The target is the Regulatory protein FmdB Zinc ribbon domain-containing protein from Bacteria.

Target sequence: MKFLYKFACFDCRVAFKRRATKESNTGSTWQADSEVVHNCPNCGRRMAFLGRNFRAPKQSDKNRWQSAMLLWEAGFRYCGSGYHEDPALPESKAEAIEFIKNNLSHTQRIASGSCWEKYI

Starting antibody Fv, numbered sequentially along each chain: VH: QITLKESGPTLVKPTQTLTLTCTVSGFSLTKYAVNWIRQPPGKALEWLGVIYGNGIKYYNAAFMSRLTITKDNSKNQVVLTMNNMDPVDTATYYCARVKVLFNVIVLAYWGQGTLVTVSS VL: DIQMTQSPSSLSASVGDRVTITCKASQDIYGFLAWYQQKPGKAPKLLIYDASTRATGVPDRFSGSGYGTDFTFTISSLQPEDIATYFCQQLYSPYYTFGQGTKLEIK

Computed backbone of the complex, before any changes:
Amino acid sequence: MKFLYKFACFDCRVAFKRRATKESNTGSTWQADSEVVHNCPNCGRRMAFLGRNFRAPKQSDKNRWQSAMLLWEAGFRYCGSGYHEDPALPESKAEAIEFIKNNLSHTQRIASGSCWEKYI
Amino acid sequence: QITLKESGPTLVKPTQTLTLTCTVSGFSLTKYAVNWIRQPPGKALEWLGVIYGNGIKYYNAAFMSRLTITKDNSKNQVVLTMNNMDPVDTATYYCARVKVLFNVIVLAYWGQGTLVTVSS
Amino acid sequence: DIQMTQSPSSLSASVGDRVTITCKASQDIYGFLAWYQQKPGKAPKLLIYDASTRATGVPDRFSGSGYGTDFTFTISSLQPEDIATYFCQQLYSPYYTFGQGTKLEIK
């Protein structure tokens, strides 16, 4: 399957669809990281890989963008086929902070090397 | 209102260095990239390069040996420098900025262009 | 680099005619293609983005279609003010490339 995945620039609060694998048809709905680097077309910063299922908020919605950033930093990705029973990822900063503390075993928390440990 | 305007010499002799300035308004150069594109008379548009909000630059490989793009964020100016001009470099030079629309990038904002003629 | 091959290079048509222009990408660019109108002495004006979406204020006689490598731009009923050169552009790669253009004239 040729998947396009969402990459975000949290500074610019924009997201773009791009490939995340070097070879065609090798991606998964459970992709945790990108093999390909994409830079923000506005500011030039390396974009964060959010996963296939991310739906970008309006650029003006700072609260929703801050929630997405915190979840991303904590190792969450917008991934999967929808066949899990863990709660949906929150959409506000305040909810995200509490959610991270209580959901470290969450099915969508699939990335390594995150700074989530400061919430334990 | 987002605007871009090119300025500089309209006539350059072969071997000389061209310097063009793009003056922008309605957005911050610390957050948005500026692209340089040229169009030889009667020919296709050619992308020359970009300077991003963070100062990182990319150049078209065909021009990178003689092309430099710099900026002054406080003056709202982006500067194109192209060494060793040749009559084939005669073109209208544009600066342009992308617009992000629902996860899609487009070159939506263009300057009026400036014709640069290279001749003895 | 991703090459964009546009055809025809020029086209002459009557008012009311259906006009079709094509672009072919040298590799898969998914739907990351735009179409521009350029009148003499002016900067390009965006008409279509994401292969098929009209920009704000663009008349619905202008349309685009395609995905992958093959793209089509159509004017359903040509108007006198549509005299211009039309370009495609890929925006999949940050190294932007453009089609050669199609010069459209009215008979």

All structures and binding changes described here are computational predictions, not laboratory measurements.

The first variant carries heavy-chain Asn103Glu in CDR-H3, which the model suggests enhances recognition of the target. The asparagine rests only against target Ala15. The longer glutamate also reaches target Lys6 and Ala56, forming a salt bridge with the lysine and hydrogen bonds to the backbones of target Ala56 and Lys17. Elsewhere, light-chain Asp50 gains a salt bridge with target Lys17, while heavy-chain Val100 loses contact with target Val14 and Phe16. An acidic side chain plausibly suits these lysine-bearing strands, and this variant becomes the baseline.

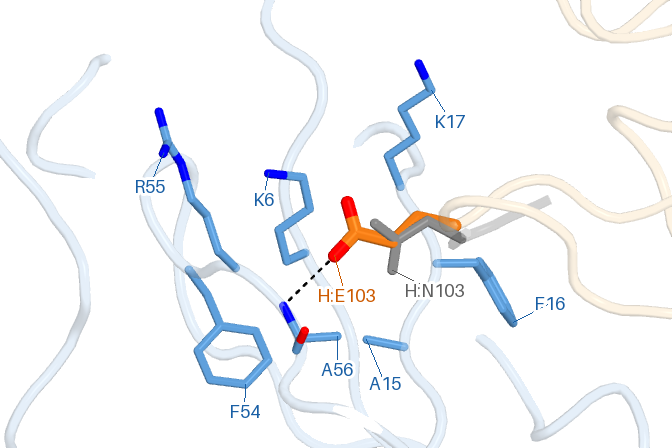
Heavy-chain Asn103Glu is shown with the old side chain in gray, the new one in orange and target residues, including Lys6, Ala15, Lys17 and Ala56, in blue. Only one of the repeated predictions is pictured each time, with dashes for its possible hydrogen bonds; a bond that most other predictions lack is treated as absent in the text.

As a variant of that baseline, light-chain Tyr92Leu in CDR-L3 is predicted to be a weaker binder. The tyrosine lies against target Arg18 and Arg19, hydrogen-bonding to Arg19 and, through its backbone, to Arg18. Leucine only grazes Arg18, and the hydrogen bond between heavy-chain Tyr58 and target Asn39 also disappears. A purely aliphatic side chain seems to offer little to two arginines, and the edit is dropped.

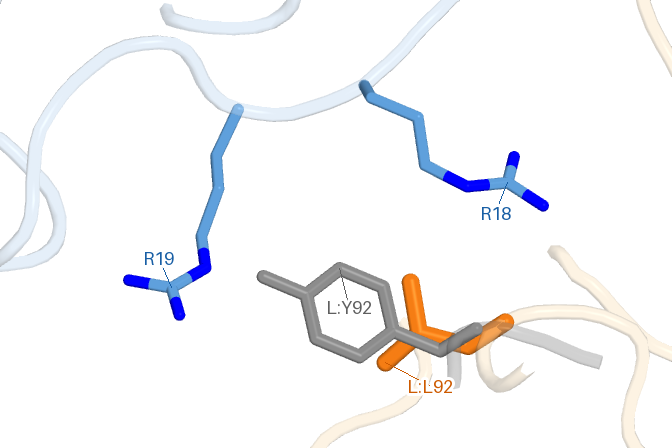
Light-chain Tyr92Leu is shown beside target Arg18 and Arg19.

With heavy-chain Tyr52Leu in CDR-H2, affinity is expected to stay about the same. The tyrosine covers Pro41, Cys43 and Gly44 in a target loop, whereas leucine meets Pro41 and Asn42. Nearby contacts rearrange: the backbones of heavy-chain Lys31 and Ala33 gain hydrogen bonds to target Asn42, while heavy-chain Tyr58 and Glu103 lose theirs to target Asn39 and Lys17, respectively. Gains and losses may cancel, and the baseline keeps its tyrosine.

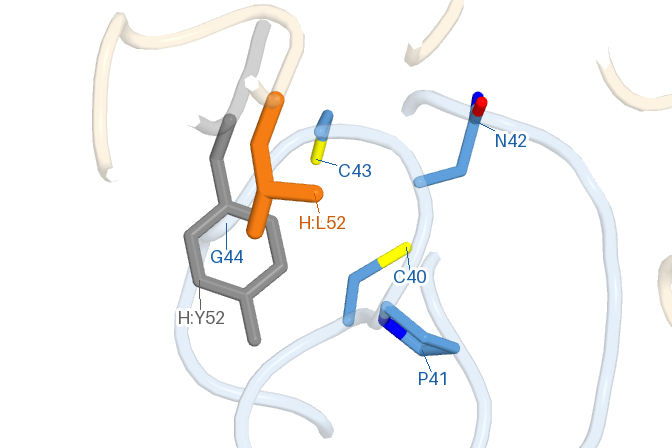
Heavy-chain Tyr52Leu is shown with the target loop from Cys40 to Gly44.

Per the model, light-chain Tyr92Asp probably improves recognition of the target. Aspartate gives up the ring's packing but keeps the backbone hydrogen bond to target Arg18 and forms a salt bridge with target Arg19. Light-chain Asp28 gains hydrogen bonds to target Arg19 and Ser24, and heavy-chain Val100 regains contact with target Phe16. Charge pairing appears to serve this basic patch better than aromatic bulk, and the edit joins heavy-chain Glu103 in the baseline.

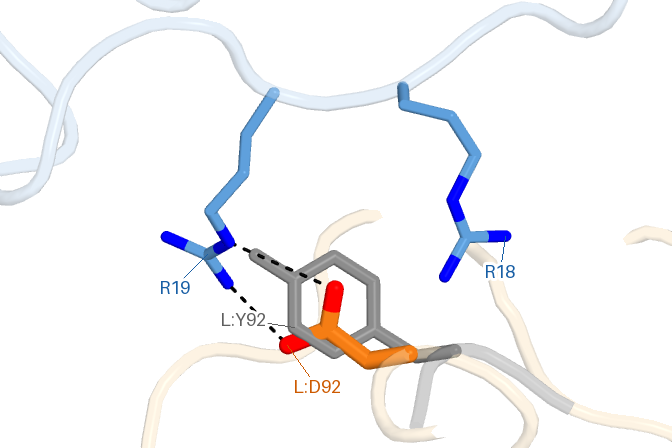
Light-chain Tyr92Asp is drawn with target Arg18 and Arg19.

The heavy-chain Tyr52Gln variant is modelled as a far weaker binder than the baseline. Glutamine retains contact with target Gly44 but leaves Pro41 and Cys43. Across the interface, the backbones of light-chain Leu91 and Asp92 lose their hydrogen bonds to target Arg18, and light-chain Asp28 loses its bond to target Ser24. Since leucine is tolerated at this position on an earlier baseline, the likely requirement is a hydrophobic surface against the target's proline. The edit is rejected.

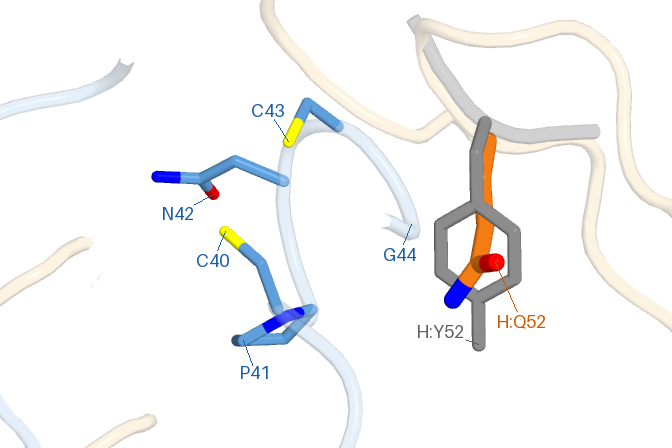
Heavy-chain Tyr52Gln appears next to target Pro41, Asn42, Cys43 and Gly44.

With heavy-chain Ile56Ser in CDR-H2, affinity is predicted to increase. Both side chains make only marginal contact with target Gly44, so the contacts do not explain the gain. A small polar residue may simply be more comfortable at the edge of the interface. The serine is carried into the baseline.

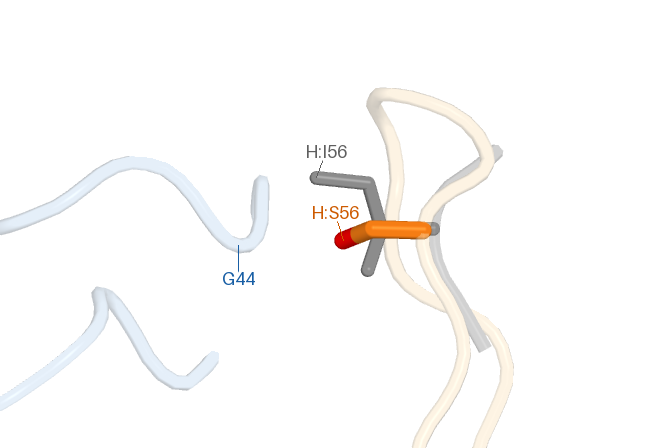
Heavy-chain Ile56Ser is shown near target Gly44.

According to the model, heavy-chain Ile105Ala in CDR-H3 probably leaves recognition intact. Alanine still meets target Phe16 and Pro41, as isoleucine does, although neighboring heavy-chain Val104 loses contact with target Lys17. A methyl group appears sufficient for this nonpolar spot, but it brings no advantage and the isoleucine stays.

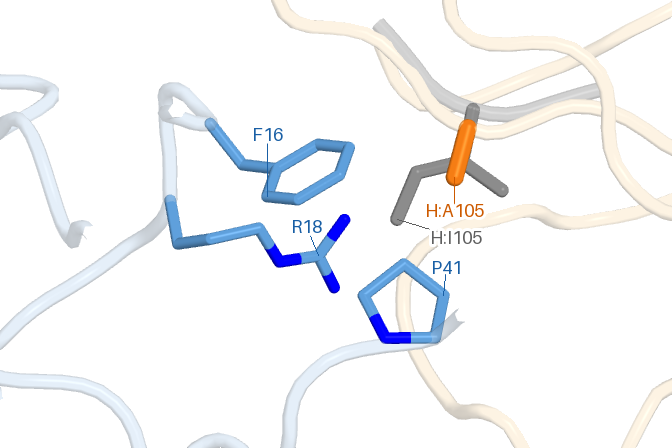
Heavy-chain Ile105Ala is drawn among target Phe16, Arg18 and Pro41.

As a variant of the baseline, heavy-chain Tyr32Gln in CDR-H1 is computed to bind about equally well. Either side chain rests against target Asn42, which suggests that this contact does not need an aromatic ring. The baseline is unchanged.

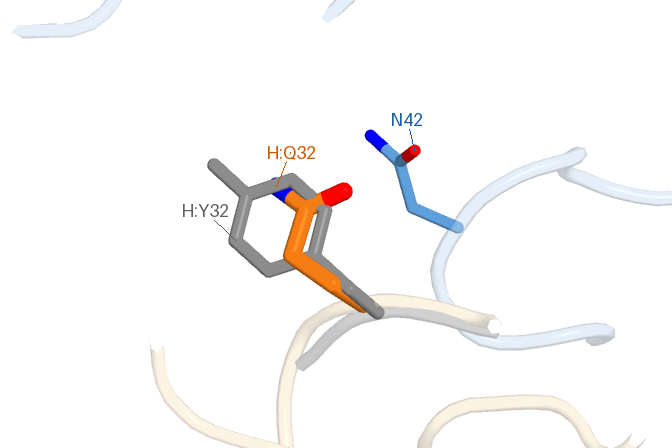
Heavy-chain Tyr32Gln appears beside target Asn42.

With light-chain Tyr30Gly in CDR-L1, affinity is expected to fall sharply. The tyrosine spans target Lys2, Leu4, Arg19 and Ser24, bridging the N-terminal segment and a later loop. Glycine leaves only a faint contact with Arg19, and heavy-chain Asn54 also loses its packing against target Gly44. Removal of this broad surface is the likely cause, perhaps compounded by the flexibility of glycine. The tyrosine is retained.

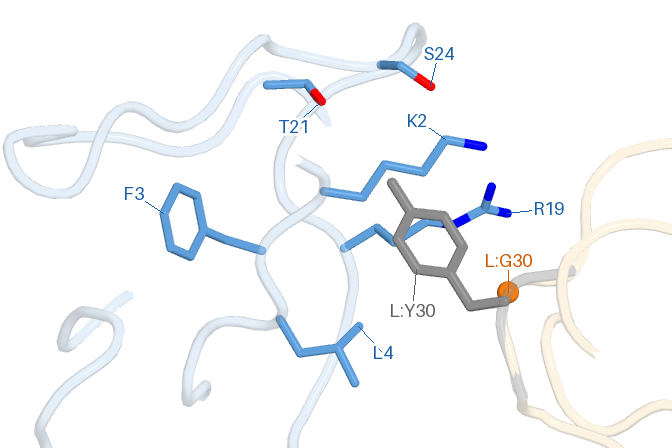
Light-chain Tyr30Gly is shown with target Lys2, Leu4, Arg19 and Ser24.

Per the model, light-chain Asp92Leu probably impairs recognition severely. The backbone hydrogen bond to target Arg18 survives, but the salt bridge with target Arg19 is gone. Light-chain Asp28 also loses its bonds to target Arg19 and Ser24, and heavy-chain Val104 parts from target Lys17. Leucine thus trails both tyrosine and aspartate, consistent with Arg19 needing a polar partner, and the edit is discarded.

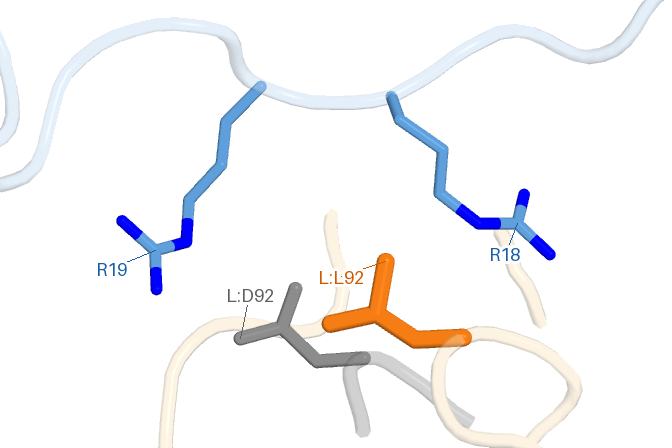
Light-chain Asp92Leu appears next to target Arg18 and Arg19.

The variant with heavy-chain Asn54Tyr in CDR-H2 is predicted to be about as effective a binder as the baseline. Tyrosine adds a hydrogen bond to target Asp11 and lies against Asp11 and Arg45. It gives up the asparagine's contact with target Gly44 and its side-chain bond to the backbone of target Cys43. The backbone-to-backbone bond with Cys43 persists and may matter more than either side chain. The asparagine stays.

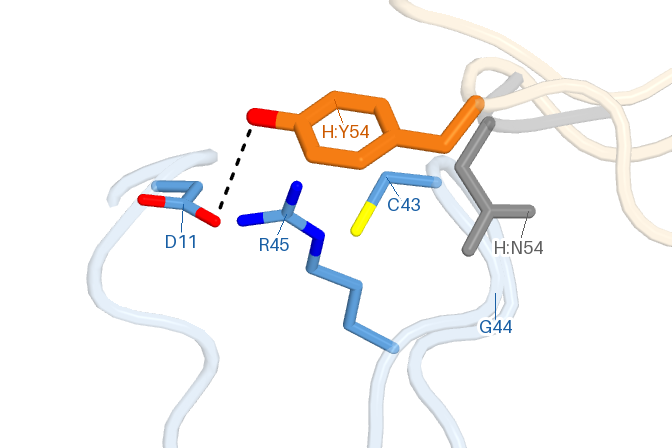
Heavy-chain Asn54Tyr is drawn with target Asp11, Cys43, Gly44 and Arg45.

With heavy-chain Tyr32Val, modelled affinity holds roughly steady. Valine scarcely reaches target Asn42, so the tyrosine's packing there seems to contribute little, in line with the tolerance for glutamine. The edit is not adopted.

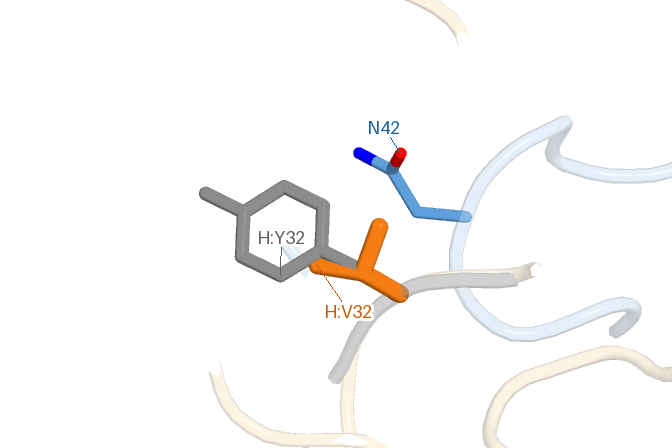
Heavy-chain Tyr32Val is shown near target Asn42.

The model indicates that heavy-chain Glu103Asp probably preserves recognition. In the current baseline, the glutamate lies against target Lys6, Ala15 and Phe16, without its earlier salt bridge. The shorter aspartate rests on target Lys17 instead, and both keep a backbone-to-backbone hydrogen bond with that residue. This shared bond and a negative charge near the lysines may count for more than exact packing. The baseline keeps glutamate.

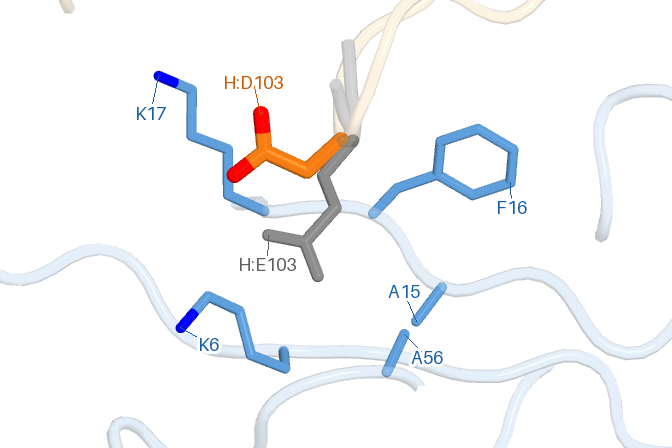
Heavy-chain Glu103Asp appears with target Lys6, Ala15, Phe16, Lys17 and Ala56.

As a variant of the baseline, heavy-chain Val98Ser in CDR-H3 is predicted to be a comparable binder. Valine and serine both only brush target Pro41 and Asn42, so the change in polarity presumably has little to act on. The valine remains.

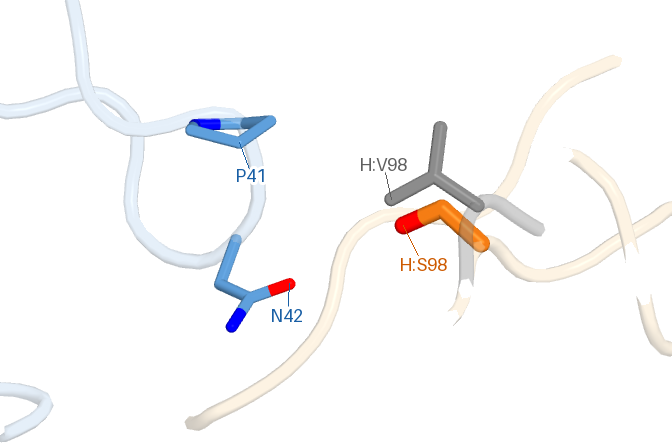
Heavy-chain Val98Ser is drawn near target Pro41 and Asn42.

With the reversion light-chain Asp92Tyr, affinity is expected to decrease. Tyrosine touches and hydrogen-bonds to target Arg19 but cannot form the salt bridge, and the backbone bond to target Arg18 is lost. Light-chain Asp28 loses its backbone bond to target Arg19, and heavy-chain Glu103 and Val104 lose contact with target Phe16 and Lys17, respectively. The result again points to charge pairing, and aspartate is kept.

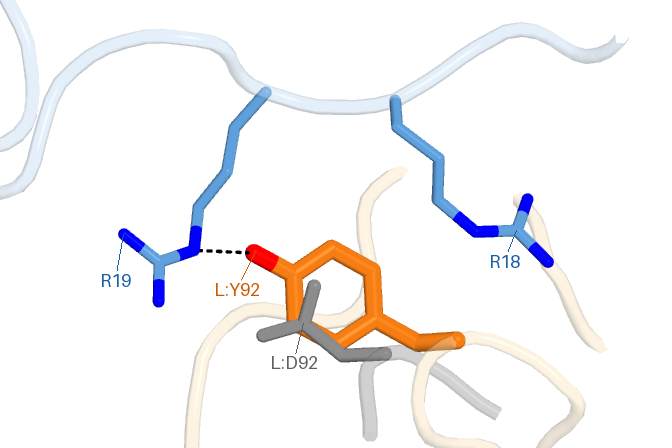
Light-chain Asp92Tyr is shown beside target Arg18 and Arg19.

Per the model, heavy-chain Ala33Ser in CDR-H1 probably leaves recognition much as it is. Serine trades the alanine's packing against target Asn42 for a hydrogen bond to the backbone of target Pro41, while the backbone-to-backbone bond with Asn42 remains. The exchange appears even, and the alanine stays.

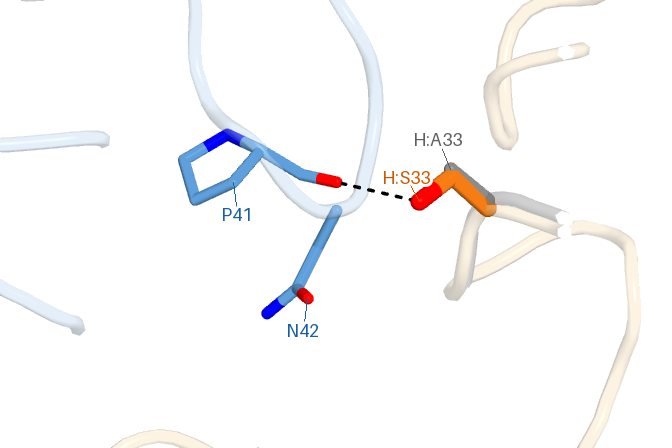
Heavy-chain Ala33Ser appears with target Pro41 and Asn42.

The best design overall combines heavy-chain Asn103Glu, heavy-chain Ile56Ser and light-chain Tyr92Asp. Its interface is modelled with confidence, and its predicted binding is far better than that of the starting antibody.

Final sequence: VH: QITLKESGPTLVKPTQTLTLTCTVSGFSLTKYAVNWIRQPPGKALEWLGVIYGNGSKYYNAAFMSRLTITKDNSKNQVVLTMNNMDPVDTATYYCARVKVLFEVIVLAYWGQGTLVTVSS VL: DIQMTQSPSSLSASVGDRVTITCKASQDIYGFLAWYQQKPGKAPKLLIYDASTRATGVPDRFSGSGYGTDFTFTISSLQPEDIATYFCQQLDSPYYTFGQGTKLEIK

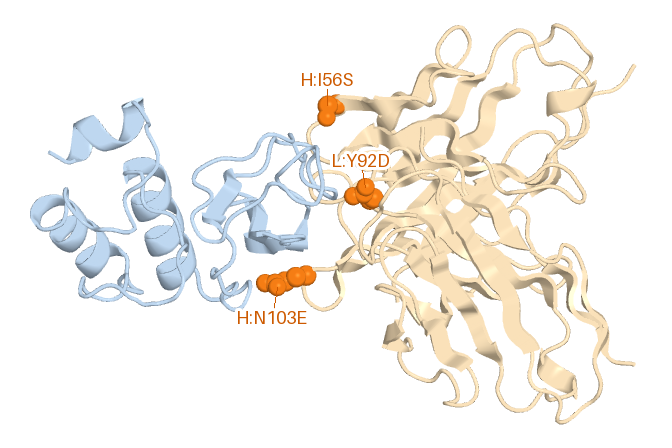
The whole final complex is shown with the target in pale blue, the antibody in pale orange and the side chains that differ from the start as orange spheres.

Taken together, the predictions favor a binder that meets this target's basic residues with acidic ones. The clearest case is light-chain position 92 opposite target Arg19, where aspartate outranks tyrosine and tyrosine outranks leucine. At heavy-chain position 103, near target Lys6 and Lys17, either glutamate or aspartate serves. Light-chain Asp28 and Asp50 fit the same pattern by pairing with target Lys2 and Lys17, although neither is varied.

The predictions also favor a broad side chain such as tyrosine at light-chain position 30, and a hydrophobic one, tyrosine or leucine, at heavy-chain position 52 against target Pro41. Serine is preferred to isoleucine at heavy-chain position 56, for reasons the contacts leave open. Heavy-chain positions 33 and 54 hold target Asn42 and Cys43 through backbone hydrogen bonds and tolerate the substitutions tried, as do heavy-chain positions 32, 98 and 105. The changes to avoid are removing the charge at light-chain position 92, stripping the side chain from light-chain position 30 and placing a polar glutamine at heavy-chain position 52.